Engineer: The target is the NTF2-related export protein from Meloidogyne: MAYNTNFDQVGQAFIAHYYSKFDVPDVAARTAGLTDLYDADLSFMTFEGTPVRGRAAILEKFGSLQFRSIQHAITMTDCQPLPDGSILVTVIGQLKTDDDPVNSFNHCFVLKPNTTGSFYISNEIFRLILH

The starting antibody Fv, numbered sequentially along its heavy (HC) and light (LC) chains, is: VH: QVELVQSGAEVKKPGESLKISCKGSGYIFLFYLIGWVRQAPGKGLEWMGIILLAVDDTRYSPSFQGQVTISADKSISTAYLQWSSLKASDTAMYYCARLTRGDDADVALYWGQGTLVTVSS VL: DIALTQPASVSGSPGQSITISCTGTSSDIGDLDYISWYQQHPGKAPKLMIYEVSKRPSGVSNRFSGSKSGNTASLTISGLQAEDEADYYCSSFDDSLLSAVFGGGTKLTVL

Computed backbone of the complex, before any changes:
Amino acid sequence: MAYNTNFDQVGQAFIAHYYSKFDVPDVAARTAGLTDLYDADLSFMTFEGTPVRGRAAILEKFGSLQFRSIQHAITMTDCQPLPDGSILVTVIGQLKTDDDPVNSFNHCFVLKPNTTGSFYISNEIFRLILH
Amino acid sequence: QVELVQSGAEVKKPGESLKISCKGSGYIFLFYLIGWVRQAPGKGLEWMGIILLAVDDTRYSPSFQGQVTISADKSISTAYLQWSSLKASDTAMYYCARLTRGDDADVALYWGQGTLVTVSS
Amino acid sequence: DIALTQPASVSGSPGQSITISCTGTSSDIGDLDYISWYQQHPGKAPKLMIYEVSKRPSGVSNRFSGSKSGNTASLTISGLQAEDEADYYCSSFDDSLLSAVFGGGTKLTVL
């Protein structure tokens, strides 16, 4: 195992891609655009304190969110390499849904290479910052 | 949509150099591996090698080690296959493929259209 | 690493089922757990039909099925149709060595 020397480039490209697929008006397009980022069994998300495991359940959670428009405005993205070649990514930004007040958020990911070196989201945490 | 677009056909003479390209779009380029496959006229498919873009590592099949160079320009999401000195036996169709994550292993779900390289004196 | 042997050709009539074999040289059955099958029509790029022995990508007809027994993987095409006439390749990708091999290919003729 070794640290990924391209961790920042990979993490930054991932974040740009992720929100470009999330911040679309059509729920079916959002789900289709995010499908390949998750593992069927191993991906684990905690969304506002609620644990969700596996691609199907995670995408179902995203499809259940109550809004017609959404935009993530990224303030900062920090990336760190992990000893197993995984990449820790943390995002701070502001979230706009419909005409609701803007809220700050924190969004964390672990991008894990499978045995062939392709990446998937192994862990994900999303929190609104309401204080 | 995921798309791999390769450079156009090439007609070359033995001893000339050549670099052909494969541009990926619609996905996170650094997330995946790009493989190169050769198919000589009337022959089967042969894996030539792969590039692991996230760690800048390249693995060649034994038959192609030292015969070609696989590289990439990550800023333009493009992988390359390069010869320093072409031989007539390099005449073939060359495909790039993006290895896509399956359940337990990567698979070549997405393919470029192919680049025909003809090397003749 | 594994070498994959396929018959050079198989043939069948419309509506029949045919099977194409892919035999590995390794005695490690685990090597065959990552067998893929590709269809190639003349002048076209290969198309993934089966991965991880028996799984079908979205958009591939359920007439195509895969299996393995011992050191042999098999692709079965049921209800054979004229458009199934193509070359078929098995392939194994060795995750630990990041290397891959194709079988020699099988020409399917639909009579």

Analyst: All structures and binding outcomes here are computed predictions, not measurements.

Engineer: Should the first step, HC V55F, be considered a downgrade from the start?

Analyst: No, it is a predicted upgrade, and it is kept. In CDR-H2, valine only grazes target N4 and N6, whereas phenylalanine rests against N4, P113, G117 and F119. The larger ring probably fills space valine cannot reach.

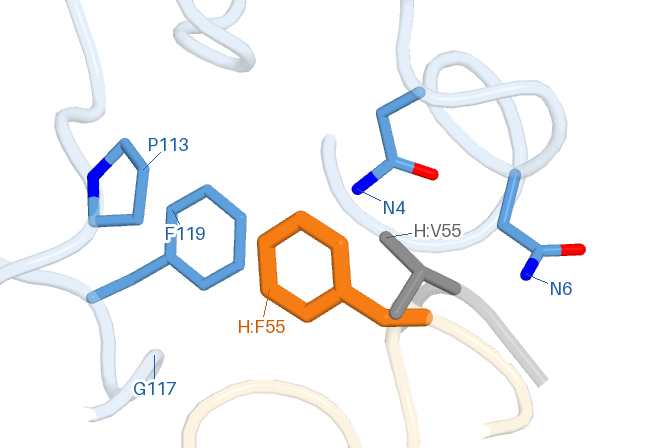
HC V55F, old side chain gray and new orange, with target N4, P113, G117 and F119 in blue. These views use one predicted model apiece and draw its polar contacts as dashes; the text follows the consensus of the predictions, so the two can differ.

Engineer: True or false: HC D56L + HC D106N + LC L98T would boost affinity.

Analyst: False; predicted affinity falls sharply. Beforehand, HC D56 hydrogen-bonds to target N6, HC D106 to target N114, T116 and S118, and LC L98 touches target T116. The variant cannot be placed reliably, so the cause is unresolved.

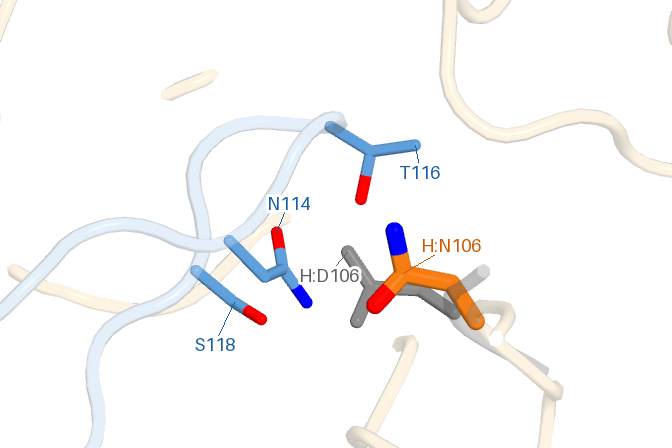
HC D106N overlaid on the earlier pose, with target N114, T116 and S118.

Engineer: Claim: HC L52V + HC A105Q + HC D106T binds about as well as the best design so far. True or false?

Analyst: False; it is predicted to bind better, and all three carry forward. HC 52 trades a glancing contact with target T116 for packing against G117. In CDR-H3, HC 105 has no steady contact either way, and HC 106 loses its hydrogen bonds, while HC R101 gains one to target T115. No single change can take the credit.

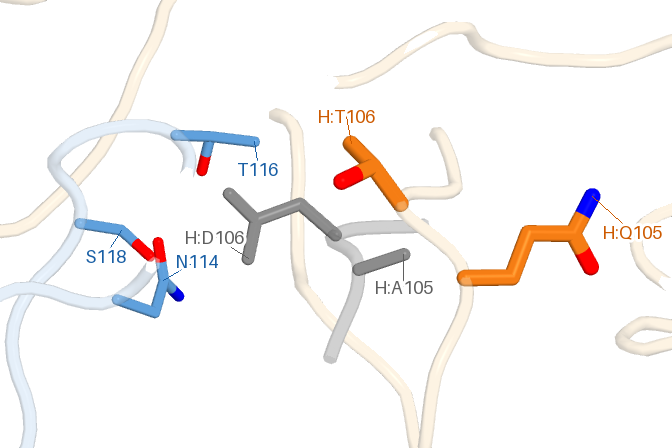
HC D106T + HC A105Q, with target N114, T116 and S118.

Engineer: Where does HC F31Y + HC L33P + HC T106D land relative to the best design so far?

Analyst: Below it, as modelled. In CDR-H1, HC 31 keeps its backbone bond to target F119 but exchanges V10 and L111 for Y120. HC 33 shifts from target T116 toward G117. HC D106 recovers its hydrogen bonds, and salt bridges form elsewhere, so polar gains may not compensate for disturbed hydrophobic packing.

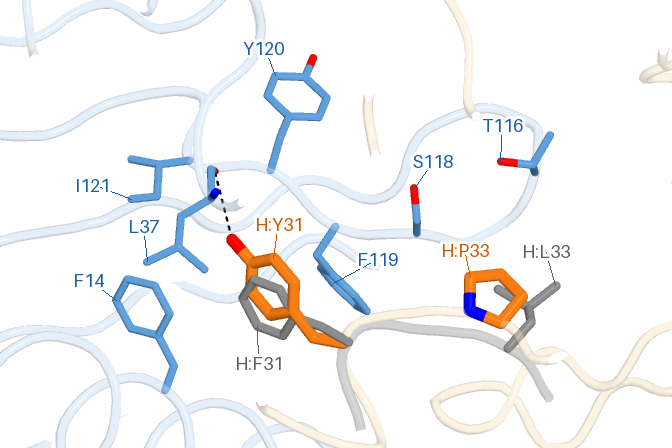
HC F31Y + HC L33P, with target F14, L37, S118, F119 and Y120.

Engineer: Does HC F55Y hold the target more tightly?

Analyst: Seemingly not; its predicted grip loosens. The ring still meets target N4, G117 and F119 but loses P113. The added hydroxyl may sit poorly against this partly nonpolar patch.

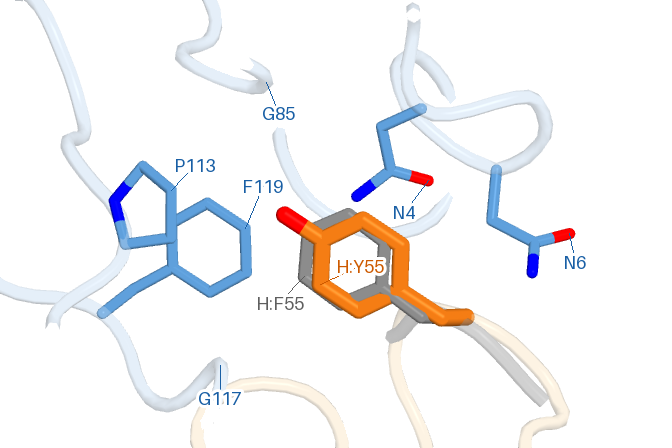
HC F55Y, with target N4, P113, G117 and F119.

Engineer: Your verdict on HC Y32L: a help, a hindrance, or neither?

Analyst: A large predicted hindrance. Tyrosine brushes target D36 and S118; with leucine, the antibody sits differently and this position brushes N6 and Q9. The ring may support the shape of CDR-H1.

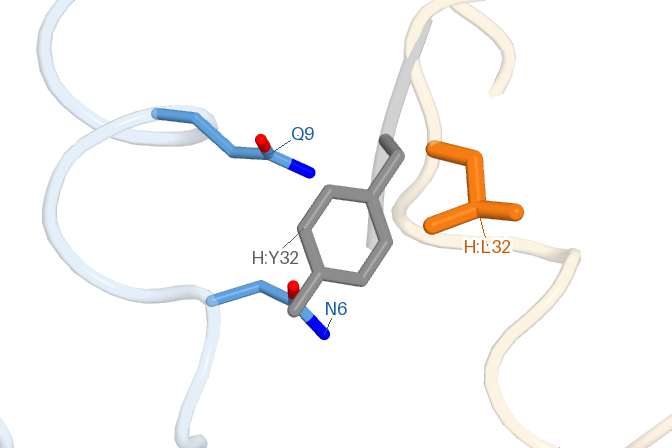
HC Y32L, with the old binder overlaid on the new pose beside target N6 and Q9.

Engineer: Is HC I28R + HC A54K a downgrade?

Analyst: Yes, a steep predicted downgrade, with no dependable pose. HC I28 normally lies against target helix residues A13, F14 and H17. HC A54 touches target F119 and bonds through its backbone to N6. Long, charged side chains plausibly fit poorly at either site.

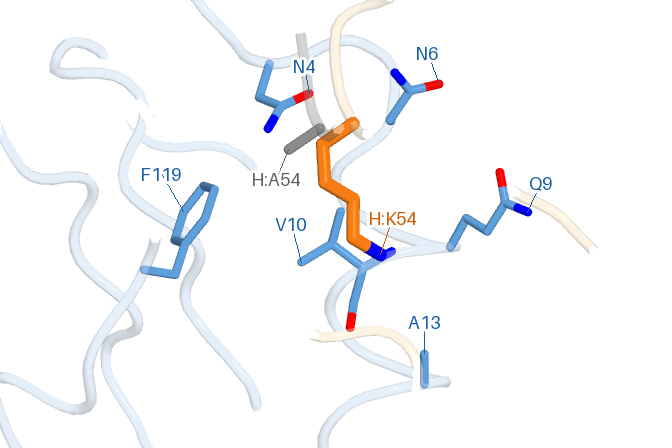
HC A54K overlaid on the earlier pose, with target N4, N6 and F119.

Engineer: True or false: HC F31I + HC F55Q + HC D56Y would raise affinity.

Analyst: False; computed affinity drops greatly, and the placement is uncertain. The step removes both rings that meet target F119, along with the aspartate bonded to target N6. Any of these losses could contribute.

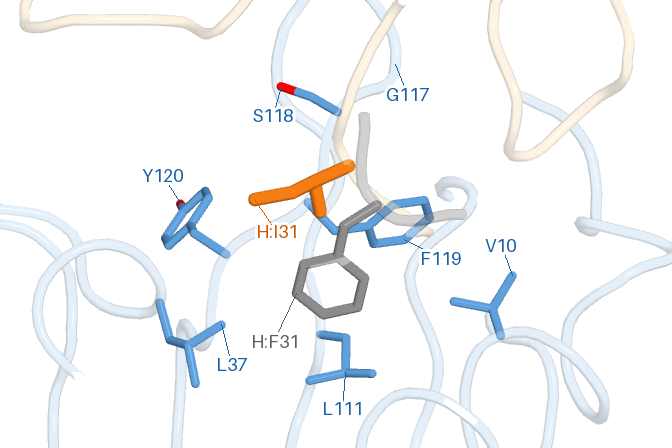
HC F31I overlaid on the earlier pose, with target V10, L37, L111 and F119.

Engineer: Claim: HC Y32H + HC L33I leaves binding about equal. True or false?

Analyst: False; modelled binding is worse. HC 32 loses its light contacts with target D36 and S118, and HC 33 keeps target T116 but loses S118. The loop may fit less closely there.

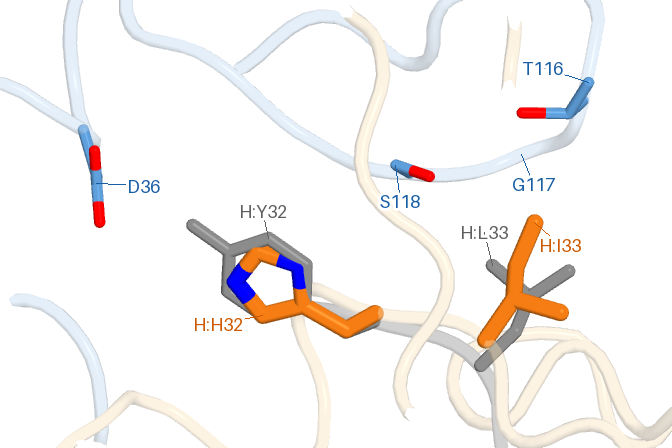
HC Y32H + HC L33I, with target D36, T116, G117 and S118.

Engineer: Where does HC V52N + HC L99I land against the best design so far?

Analyst: Above it in the predictions, so both stay. At HC 52, a hydrogen bond to the backbone of target G117 replaces packing, suggesting that an amide suits this spot. HC 99, previously without steady contact, now grazes target T116 and S118. HC T100 gains a bond to target S118, while LC D95 loses one to target T115. Either change could drive the gain.

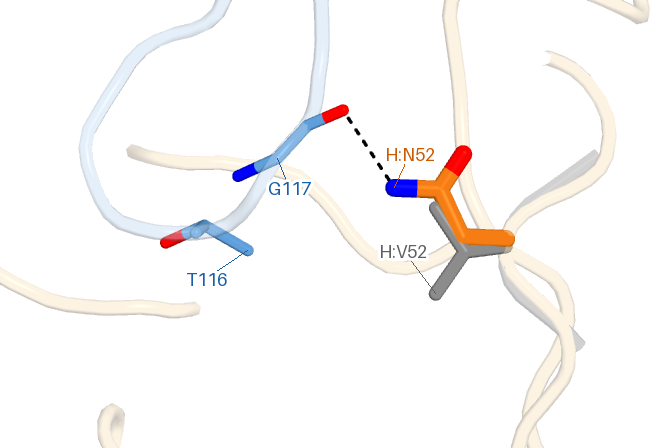
HC V52N, with target T116 and G117.

Engineer: Does HC Y27H + LC D95L grip more tightly?

Analyst: Seemingly not; its expected grip is far looser, and no trustworthy pose emerges. HC Y27 only skims target H17, and LC D95 target T115 and T116, so these contacts do not explain the drop.

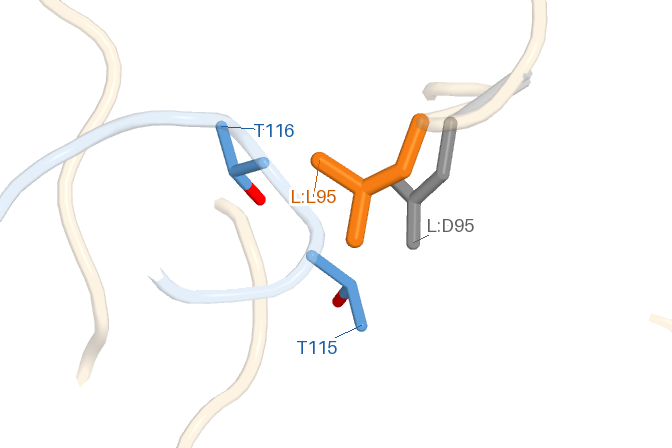
LC D95L overlaid on the earlier pose, with target T115 and T116.

Engineer: Is HC G26L a help, a hindrance, or neither?

Analyst: A major hindrance to predicted binding. Glycine lightly touches target H17 and K21, whereas leucine presses against A13. HC F31 loses target V10, and HC T100 its bond to target S118. Glycine may permit a loop shape that leucine disfavors.

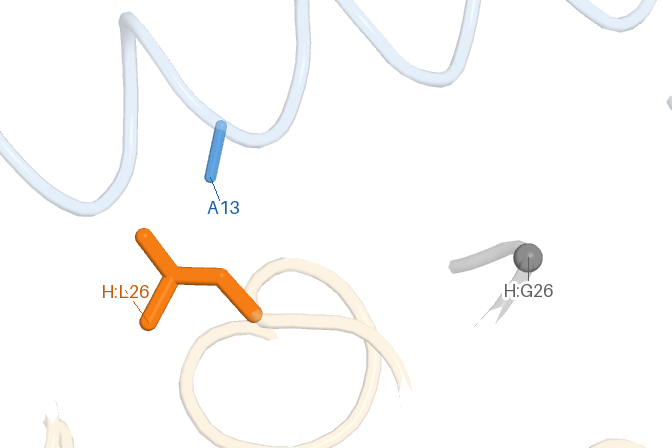
HC G26L, with the old binder overlaid on the new pose beside target A13.

Engineer: Should HC A54L + HC F55Q count as a downgrade?

Analyst: Yes, a severe one in the predictions, leaving no reliable pose. Beforehand, the HC A54 backbone bonds to target N4 and N6, and HC F55 covers target N4, G85, P113 and F119. Crowding by leucine, loss of the ring, or both may be responsible.

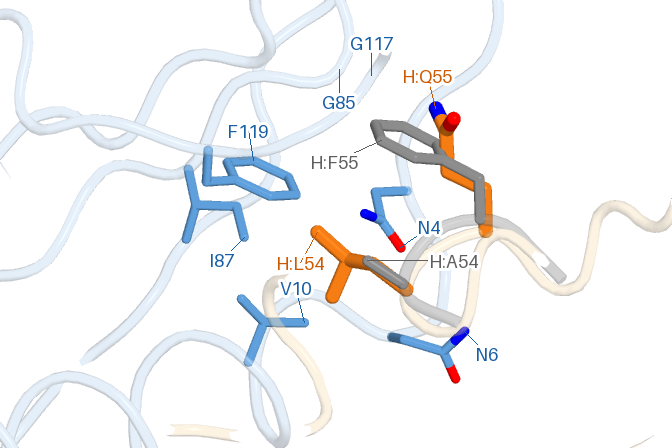
HC A54L + HC F55Q overlaid on the earlier pose, with target N4, N6, G85 and F119.

Engineer: True or false: HC L30V + HC F55L would improve affinity.

Analyst: False; predicted affinity is much lower. HC 30 keeps target V10 but loses Q9, and HC 55 retains only target N4. Hydrogen bonds from HC N52 and HC T100 also disappear. Both replacements are hydrophobic but smaller, so reach probably matters.

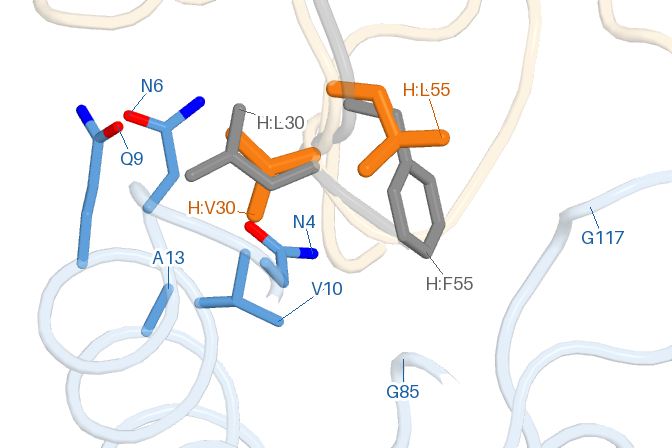
HC L30V + HC F55L, with target N4, Q9, V10 and G85.

Engineer: Claim: HC Y27Q and the best design so far bind about equally. True or false?

Analyst: False; the variant is predicted to bind far worse. Tyrosine skims target H17, while glutamine settles against A13. Despite new polar contacts elsewhere, HC I28 loses target A13 and F14, and HC L30 loses target V10. Tyrosine may hold these neighbors in position.

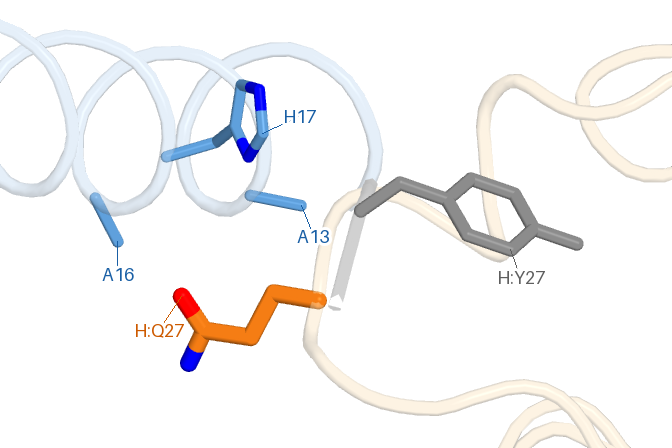
HC Y27Q, with the old binder overlaid on the new pose beside target A13, A16 and H17.

Engineer: Where does LC L98N land relative to the best design so far?

Analyst: Far below it, as computed. This CDR-L3 position loses its faint contact with target T116. HC T100 also loses its bond to target S118, and HC R101 its contacts with target N114 and T115. Leucine may brace CDR-H3.

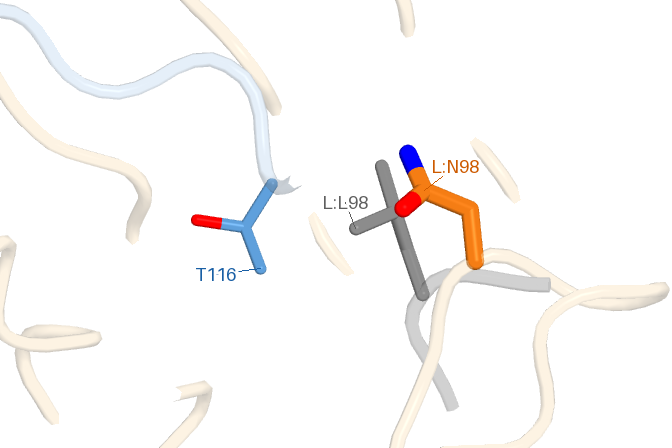
LC L98N, with target T116.

Engineer: Which design is best overall?

Analyst: The one carrying HC L52N + HC V55F + HC L99I + HC A105Q + HC D106T. It has a confidently modelled interface and is predicted to bind far better than the start: VH: QVELVQSGAEVKKPGESLKISCKGSGYIFLFYLIGWVRQAPGKGLEWMGIINLAFDDTRYSPSFQGQVTISADKSISTAYLQWSSLKASDTAMYYCARITRGDDQTVALYWGQGTLVTVSS VL: DIALTQPASVSGSPGQSITISCTGTSSDIGDLDYISWYQQHPGKAPKLMIYEVSKRPSGVSNRFSGSKSGNTASLTISGLQAEDEADYYCSSFDDSLLSAVFGGGTKLTVL

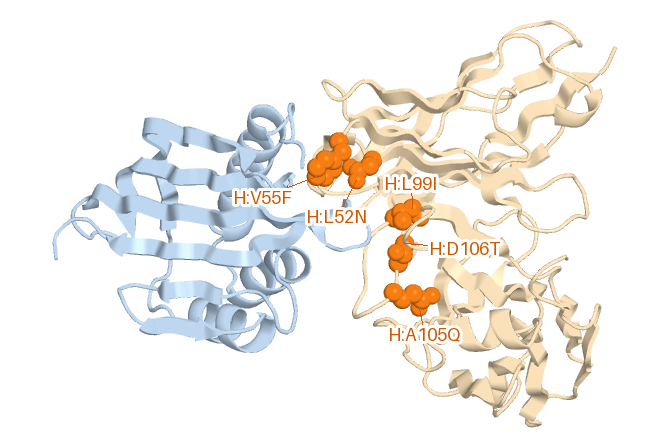
The whole final complex, with the target pale blue, the binder pale orange and side chains that differ from the start as orange spheres.

Engineer: What does this target want from a binder?

Analyst: The predictions favor a hydrophobic center. HC I28 and HC L30 lie along the target helix spanning Q9 to H17. HC F31 meets target V10, F14, L37, L111 and F119, pairing backbones with F119. At HC 55, phenylalanine outranks both valine and tyrosine, and a small residue appears to suit neighboring HC 54.

Around that center, they favor hydrogen-bonding partners: HC D56 for target N6, HC N52 for target G117, and HC T100, HC R101 and HC T106 for the target's T115 to S118 stretch. These rest on modelled contacts and combined changes, so their individual value is uncertain.

They disfavor the steps that put charge into the center or shrink its side chains. They also favor retaining HC G26, HC Y27, HC Y32 and LC L98, which hardly contact the target but may position the residues that do.